# Fitting a helical minibinder to an acetyltransferase's strands

A protein surface that mixes oily side chains, acidic groups and exposed backbone makes competing demands on a binder. Covering the oily parts releases water favorably, but any polar group buried along with them needs a new partner. That was the problem posed by a set of strands and loops on the [ribosomal protein bS18]-alanine N-acetyltransferase from Nitrosomonadales.

All structures and binding effects described here were computed by a prediction model, not measured in a laboratory.

Target sequence: MSAVLNNAPSFRPMCLDDLDKVMASELKIYSHPWTFGNFRDSLNAGYSCWIYEYGESLIGYGLVMLAAGEAHLLNVGIAKEWQRQGMGRKLMQHLIKVSREYQAEFMFLEVRPSNIPAIRLYEDIGFNEMAIRKNYYPAHGGREDAVLMGMTL

Starting binder, 94 residues: DEELQRLLDEVLAKQRELAEAIRKVEDEEEAEKLRKKRRELMDQVFAMFRKLRKAERAGETEKAAEIEKELLQLLKDIIKQFQALRAKAQALAQ

Here is the predicted structure of the unmutated complex.
């Protein structure tokens, strides 16, 4: 019999000690990852920053800026070994729940047009494509636009 | 389109300004009425964008152009409504 019968994936607030693990995943996930400083600055600014974990395994992370009755998803990542298992949806549902608890009434995000799986997930959740931010993201050989998406919470 | 994006940015700024003004309203019943109206106006924005993108994905070019014209008009009207609601919130906060 396992000593930990209720060991299930869970969410907890991110802290500075998490950042080495978060960065290791971020570097594996994205061609143009956030820097360590971007994560550190988000924590120091008091943003809503979350770890999604199973035991000692990092499933993912999410960072939301909550202000003025809205939530802005700043970064979200699912560790490579956990991808395509519905974990992205569960992480988004948690971030939405936290944003509603803060009494945010809208959520916004930017996403690369090339990230079709993310766009489809966001549309399924209820986000609506609104605008194109020209040359927003760095990309190989230049820059890539961003799709701005938004929804009522 | 550059005009659509400019108006959307203004809508987003104006609804933010309204939210900040509402935070200063002490009468919670009045504050909730203002928050509900802010939400309803933004729901109209989200719905019209969904309609536009649906037409675009379907290749309905003339329909998409008509919806975009309607959306431009909606955004201009919503900016005015947010400005009026902000003024109401400011008066209630005095």
């Amino acid at each position: 019999m396992s000593a930990v019968l209720n060991n299930a994936p869970s969410f907890r607030p991110m802290c500075l000690d998490d950042l080495d693990k978060v960065m290791a995943s971020e570097l594996k996930i994205y061609s143009h990852p956030w820097t360590f400083g971007n994560f550190r600055d988000s924590l120091n600014a008091g943003y809503s920053c979350w770890i999604y974990e199973y035991g000692e395994s990092l499933i993912g992370y999410g960072l939301v800026m909550l202000a003025a009755g809205e939530a802005h998803l700043l970064n979200v990542g699912i560790a490579k070994e956990w991808q395509r298992q519905g974990m992205g949806r569960k992480l988004m549902q948690h971030l939405i729940k936290v944003s509603r608890e803060y009494q945010a009434e809208f959520m916004f995000l930017e996403v690369r047009p090339s990230n079709i799986p993310a766009i489809r997930l966001y549309e399924d959740i209820g986000f609506n494509e609104m605008a194109i931010r020209k040359n927003y993201y760095p990309a190989h050989g230049g820059r890539e636009d961003a799709v701005l998406m938004g929804m009522t919470l | 389109d550059e005009e659509l994006q400019r108006l959307l940015d203004e809508v987003l700024a104006k609804q933010r300004e309204l939210a900040e003004a509402i935070r200063k309203v002490e009468d919670e019943e009045e504050a909730e009425k203002l928050r509900k109206k802010r939400r309803e106006l933004m729901d109209q924005v989200f719905a019209m964008f969904r309609k536009l993108r649906k037409a675009e994905r379907a290749g309905e070019t003339e329909k998409a152009a008509e919806i975009e014209k309607e959306l431009l008009q909606l955004l201009k009207d919503i900016i005015k409504q947010f400005q009026a609601l902000r003024a109401k919130a400011q008066a209630l906060a005095q």

The binder met the target with two helices. From the first, L8 and L12 rested on target M130 and F108, while D9 and R16 paired with target R133 and E70. From the second, F46 lay across target F106, F108 and M130, flanked by arginines that reached polar groups. Each variant was built on the best design so far, called the template.

## Q15R/E30D/E56Q

The Q15R/E30D/E56Q variant was predicted to bind far less strongly than the template. Binder Q15 had hydrogen-bonded to target E70 and leaned on F106, whereas the other two positions, on the second helix, had no stable contacts. The variant could not be placed reliably on the target, so position 15 was a suspect only because of its location.

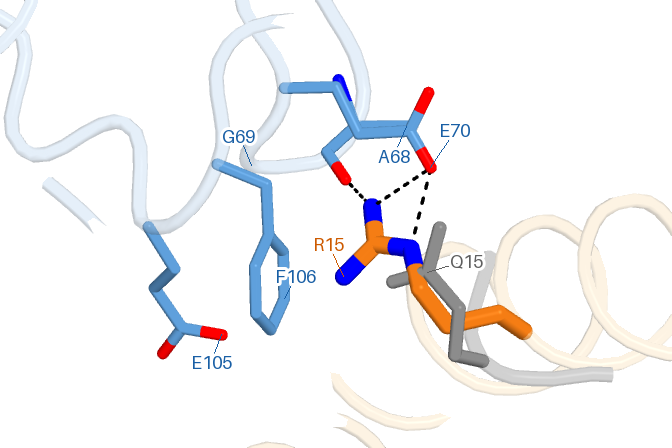
Q15R is shown with the old side chain in gray, the new one in orange, and target residues including E70, E105 and F106 in blue. Throughout, dashed lines are the polar contacts of just the one model drawn; a bond that most other predictions lack is treated as absent in the text.

## Q5N/L8V

The Q5N/L8V variant's predicted affinity rose above the template's. Near the start of the first helix, Q5 had touched target A131. The shorter N5 also reached target I132 and hydrogen-bonded to its backbone, while V8 kept leucine's contact with target M130 and added A131. Binder R53 lost a hydrogen bond to the target backbone, but the smaller pair plausibly fitted the strand better. Both substitutions entered the template.

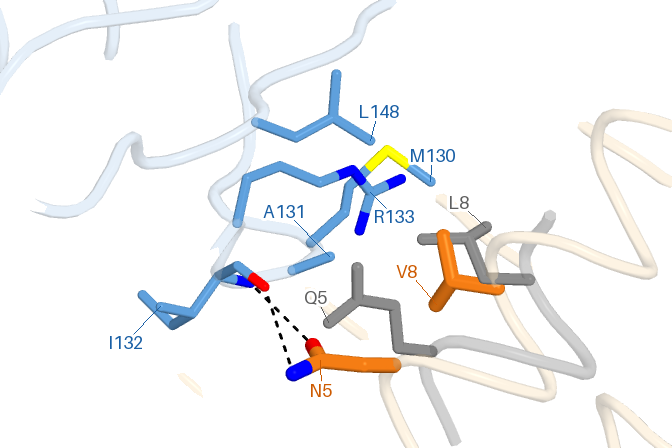
Q5N and L8V are shown beside target M130, A131 and I132.

## R35Y/F49K

R35Y/F49K appeared inconsequential for modelled binding and was not kept. On the second helix, position 35 only grazed target E105 with either side chain. K49 still lay against target M130 and added a hydrogen bond to its backbone, suggesting that lysine's hydrocarbon stem could stand in for the ring.

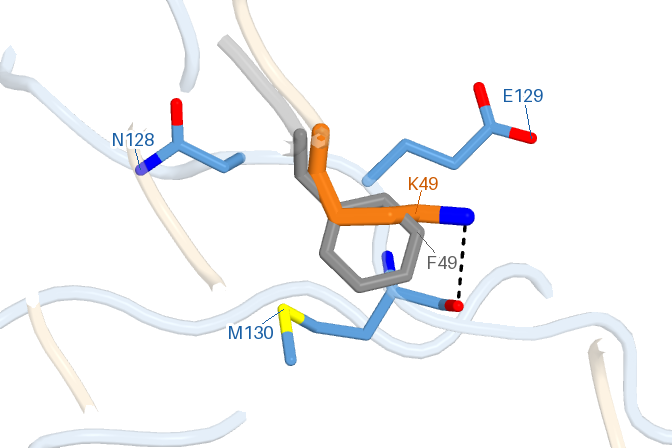
F49K is shown with target N128, E129 and M130.

## N5F/R39K

For the N5F/R39K variant, computed affinity fell relative to the template. F5 lay against target R133, abandoning A131 and I132, and its ring could not replace asparagine's hydrogen bond. K39 touched target T152 but lacked arginine's salt bridge to E105, despite carrying the same charge. Either loss could have mattered.

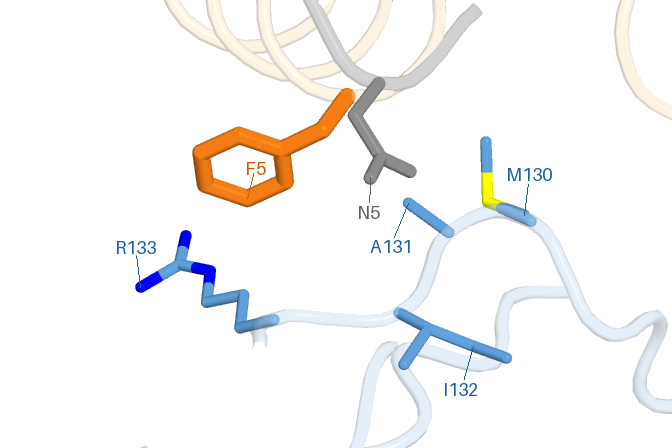
N5F is shown alongside target A131, I132 and R133.

## V8G/R50F

When V8G/R50F was introduced, predicted binding declined sharply. Glycine gave up valine's contacts with target M130 and A131, and it also tends to destabilize helices. Position 50 only brushed target N128 before and after, making V8G the likelier cause. New packing by binder L12 and Q15 did not compensate.

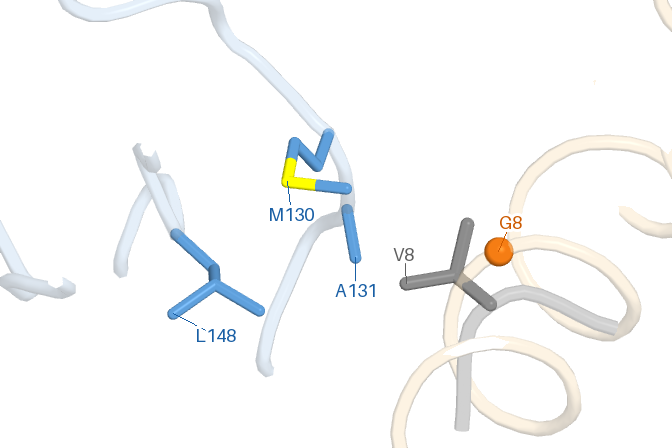
V8G is shown near target M130, A131 and L148.

## Q15G/R16E

The Q15G/R16E variant's modelled grip was no tighter or looser than before, so the template stayed. Both the hydrogen bond and the salt bridge to target E70 disappeared, and E16 lay against target A68 and E70 despite the like charge. Added packing by binder A19, R35 and R39 may have offset this, or those polar bonds may have been worth little.

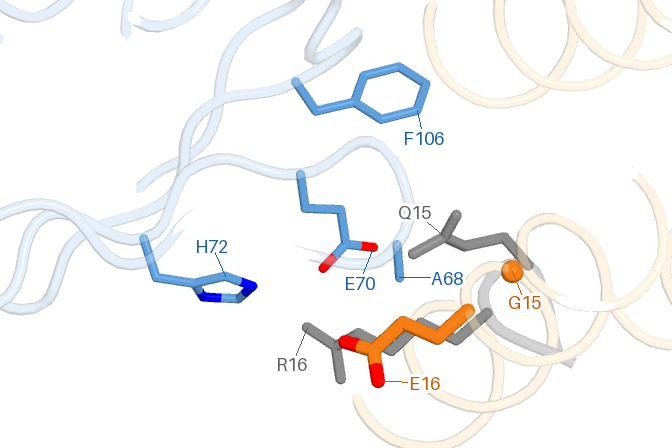
Q15G and R16E are shown with target A68, E70, H72 and F106.

## Q15L/E66A

In the prediction, the Q15L/E66A variant bound more strongly than the template. L15 traded the hydrogen bond to target E70 for contact with F106 and F108, whose rings suit a nonpolar neighbor. Binder position 66, on the third helix, made no lasting contact in either form. Leucine was therefore the likelier contributor, though it was not tested alone. Both substitutions were carried forward.

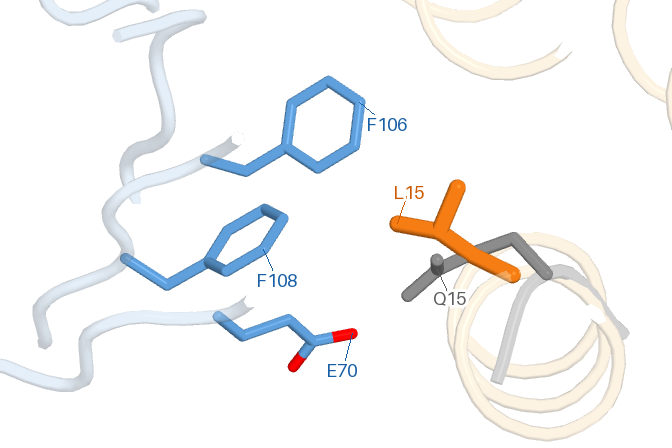
Q15L is shown beside target E70, F106 and F108.

## R16K/R39H

The R16K/R39H variant's expected affinity sank below the template's. K16 lost the salt bridge to target E70, and H39 lost the one to E105 while still touching T152. Histidine is shorter than arginine and usually neutral. Since R16 had been replaced earlier without a net cost, position 39 seemed the more probable source of the decline.

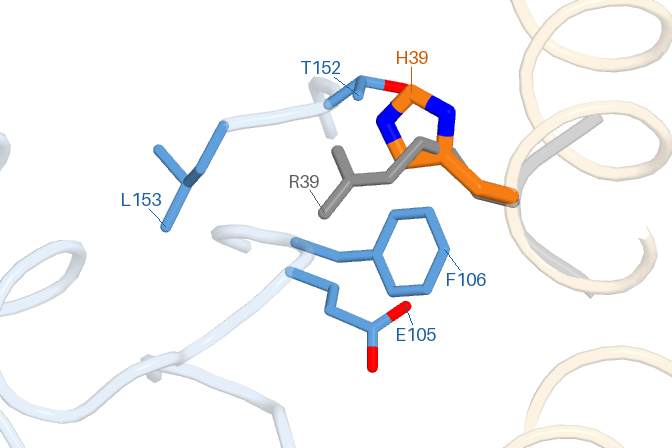
R39H is shown with target E105, F106 and T152.

## R35E/R53Y

R35E/R53Y appeared highly detrimental to predicted binding. Y53 made fuller contact with target E129 than arginine had, but E35 put a negative charge beside target E105, which also lost its salt bridge to binder R38. Repulsion was a plausible cause, as was removing two positive charges from an acidic neighborhood.

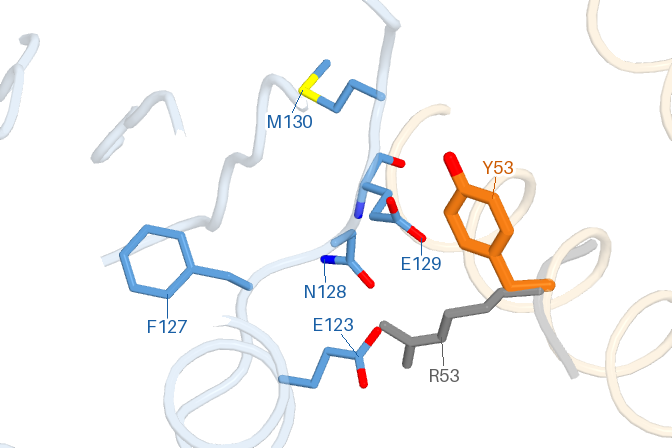
R53Y is shown near target E123, N128 and E129.

## D43H/F49N

For the D43H/F49N variant, modelled affinity dropped. H43 lost aspartate's hydrogen bond to target T152, and N49 scarcely reached target M130, where phenylalanine had rested. Unlike the lysine tried earlier, asparagine offered little hydrocarbon to cover methionine. A new salt bridge between binder R53 and target E129 was apparently not enough.

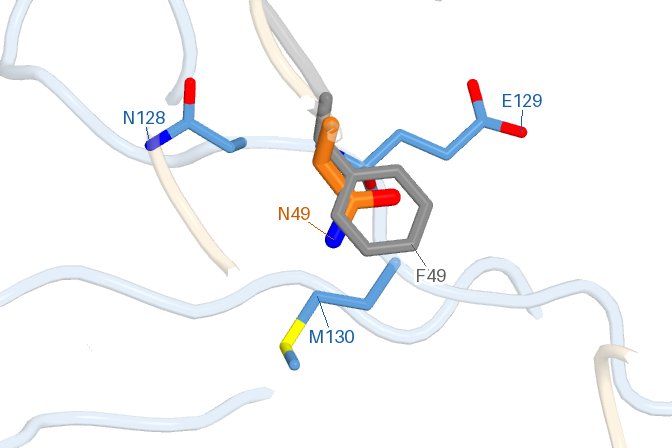
F49N is shown alongside target N128, E129 and M130.

## L15Y/R35M

With L15Y/R35M in the template, computed binding declined. Y15 touched target E70 and F106 and hydrogen-bonded to E105, but gave up leucine's contact with F108. M35 lost arginine's glancing contact with target E105. Binder R39 also lost its salt bridge, and D43 and F46 let go of target T152, suggesting a disturbance along the second helix.

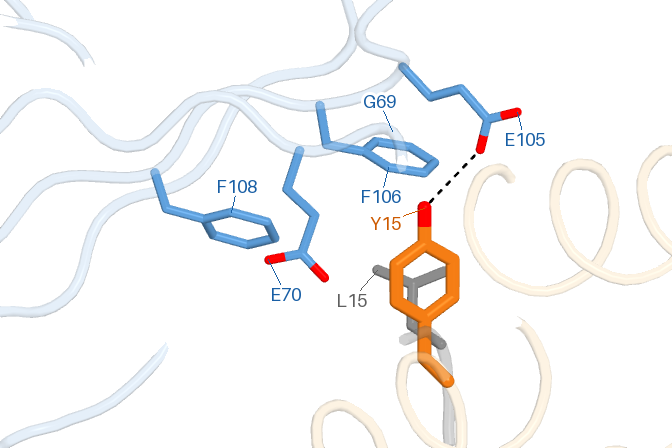
L15Y is shown among target E70, E105, F106 and F108.

## R16F/A19G/D43N

The R16F/A19G/D43N variant's predicted grip was tighter than before. In place of a salt bridge, F16 spread over target A67, A68 and E70, with a hydrogen bond to E70 involving backbone. G19 skimmed target A68 as alanine had, and N43 preserved the hydrogen bond to T152.

Binder L12 and L15 also gained contacts, with target L148 and E70 respectively. Broader packing around the new ring was a reasonable explanation, although no substitution was isolated. All three joined the template.

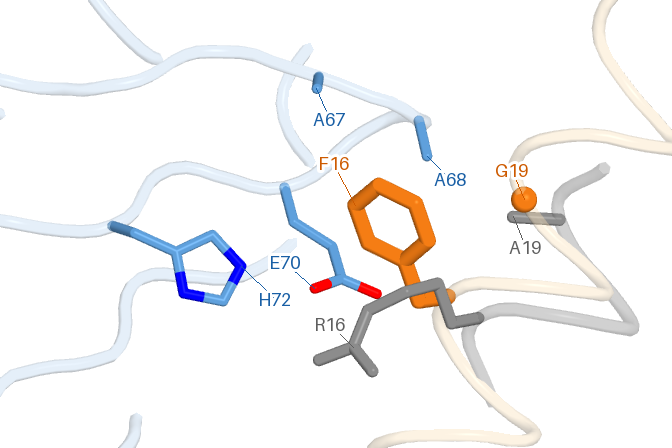
R16F and A19G are shown with target A67, A68, E70 and H72.

## R38K/R50N

The R38K/R50N variant was computed to bind about as strongly as the template and was not retained. K38 stayed on target F106 but exchanged arginine's bonds to E70 and the A68 backbone for a salt bridge to E105. N50 lost the hydrogen bond to target N128. These particular polar pairings seemed replaceable.

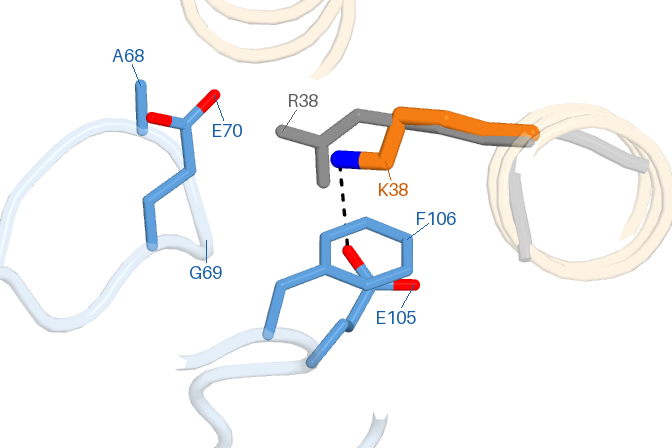
R38K is shown near target A68, E70, E105 and F106.

## L15Y/F16Y

The L15Y/F16Y variant's predicted affinity sank far below the template's. Y15 kept only target F106, while Y16 hydrogen-bonded to target E70 but left A67 and A68. Binder L12 and R38 lost contacts too. As before, tyrosine at position 15 missed target F108, and the bulkier, more polar pair may have fitted poorly side by side.

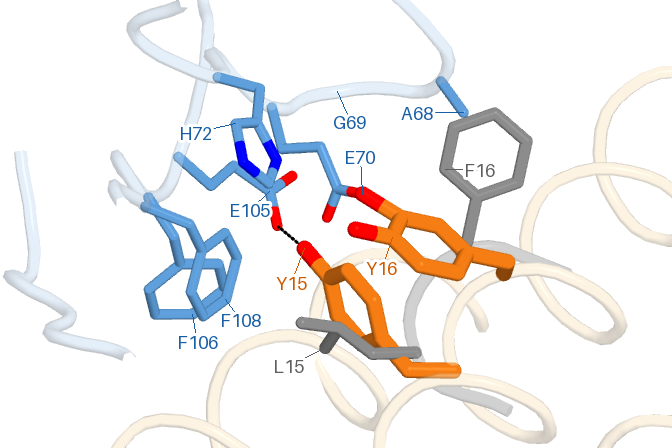
L15Y and F16Y are shown with target A68, E70, F106 and F108.

## L15I/F49I

L15I/F49I made no clear difference to modelled binding, leaving the template unchanged. I49 maintained contact with target M130. I15 held target F106 but lost E70 and F108, and binder F46 also came off F108. The contacts did not explain why these losses cost so little.

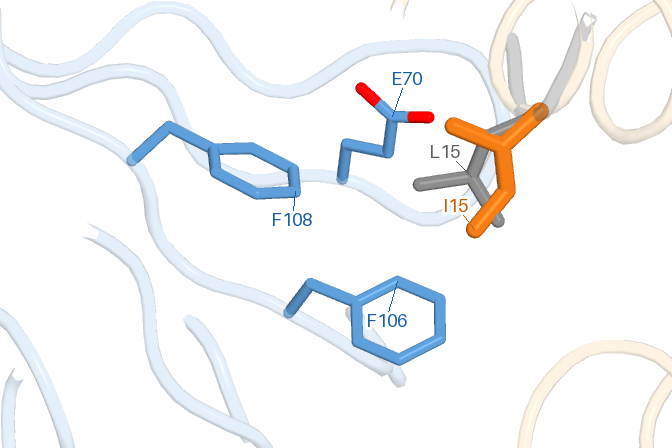
L15I is shown beside target E70, F106 and F108.

## F16L/R38D/R53E

For the F16L/R38D/R53E variant, expected affinity fell. L16 retained target E70 but no longer covered A67 and A68. Both arginines' polar bonds vanished, leaving D38 near target E105 and E53 near target E123 and E129. Charge repulsion and reduced packing could each have contributed.

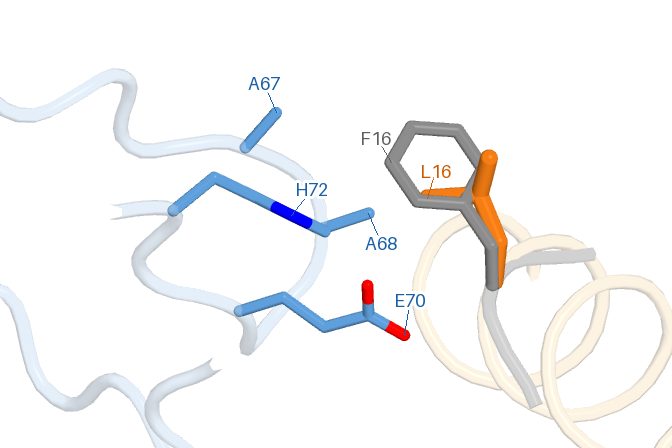
F16L is shown with target A67, A68, E70 and H72.

## L15F/V45R

When L15F/V45R was introduced, predicted binding declined steeply, and no reliable arrangement of the complex emerged. L15 had fitted against target E70, F106 and F108, while V45, on the second helix, had just grazed M130. A ring may have crowded the first site, or a long charged chain disrupted the second, but there were no contacts to judge by.

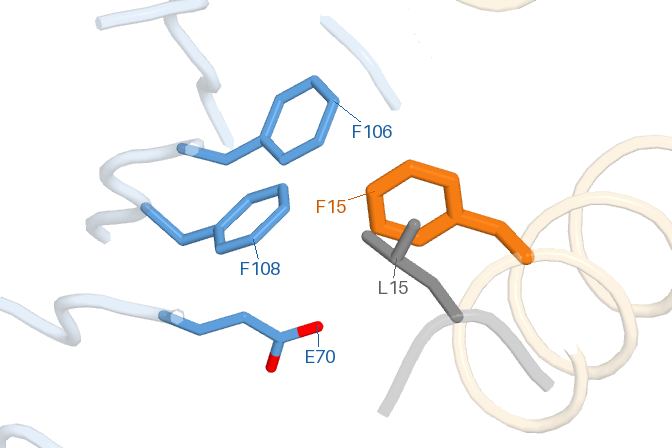
L15F is shown near target E70, F106 and F108.

## E20I/L75M

The E20I/L75M variant's computed grip was much the same as before, and neither substitution was kept. I20, on the first helix, settled against target A68, which glutamate had only brushed. Binder position 75, on the third helix, had no stable target contact either way. Binder L12 lost target L148, perhaps cancelling any gain.

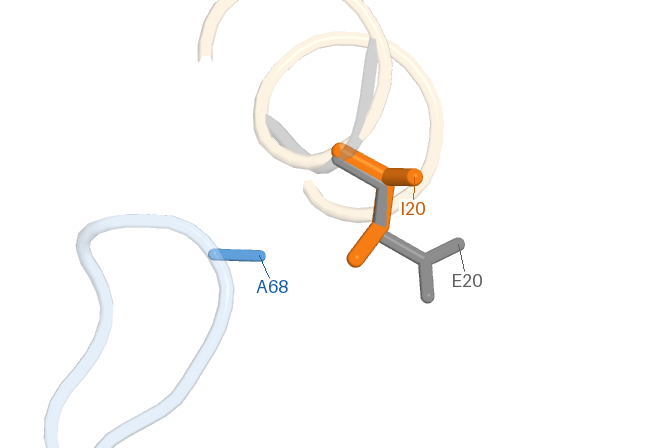
E20I is shown beside target A68.

## The design with Q5N/L8V/Q15L/R16F/A19G/D43N/E66A

The best design combined Q5N/L8V, Q15L/E66A and R16F/A19G/D43N. It was predicted to bind far better than the starting binder, with a confidently modelled interface.

Final sequence: DEELNRLVDEVLAKLFELGEAIRKVEDEEEAEKLRKKRRELMNQVFAMFRKLRKAERAGETEKAAAIEKELLQLLKDIIKQFQALRAKAQALAQ

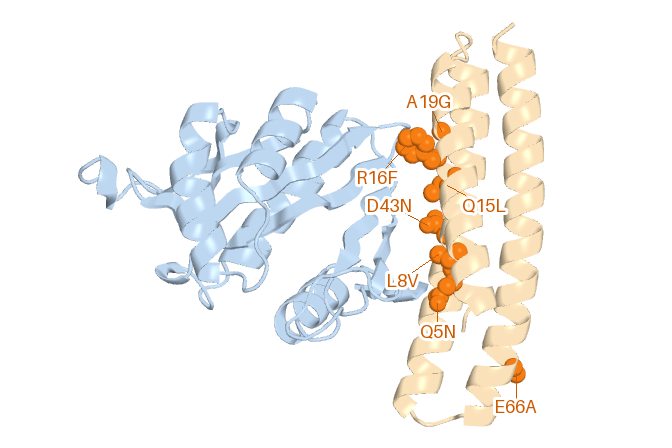
The final complex is shown with the target in pale blue, the binder in pale orange, and side chains that differ from the start as orange spheres.

## What this target wanted from a binder

The predictions favored a nonpolar center over target F106, F108 and M130. Binder L12, M42 and F46 supplied much of it, although they were never varied. Position 15 favored leucine and tolerated isoleucine, while every variant with arginine or an aromatic ring there fared worse. Position 49 accepted phenylalanine, isoleucine or lysine, all able to rest on target M130.

Along the first helix, the favored designs had a short hydrogen-bonding N5 at the backbone of target I132, a compact V8 against M130 and A131, and an aromatic F16 over A67, A68 and E70. Variants with phenylalanine at 5, glycine at 8 or tyrosine at 16 lost predicted affinity.

Around that center, the predictions favored polar partners: binder D9 for target R133, R39 for target E105, and asparagine or aspartate at 43 for target T152. They also favored positive side chains over acids at binder positions 35, 38 and 53, near the target's glutamates. Because substitutions always came in groups, each of these preferences remained an inference.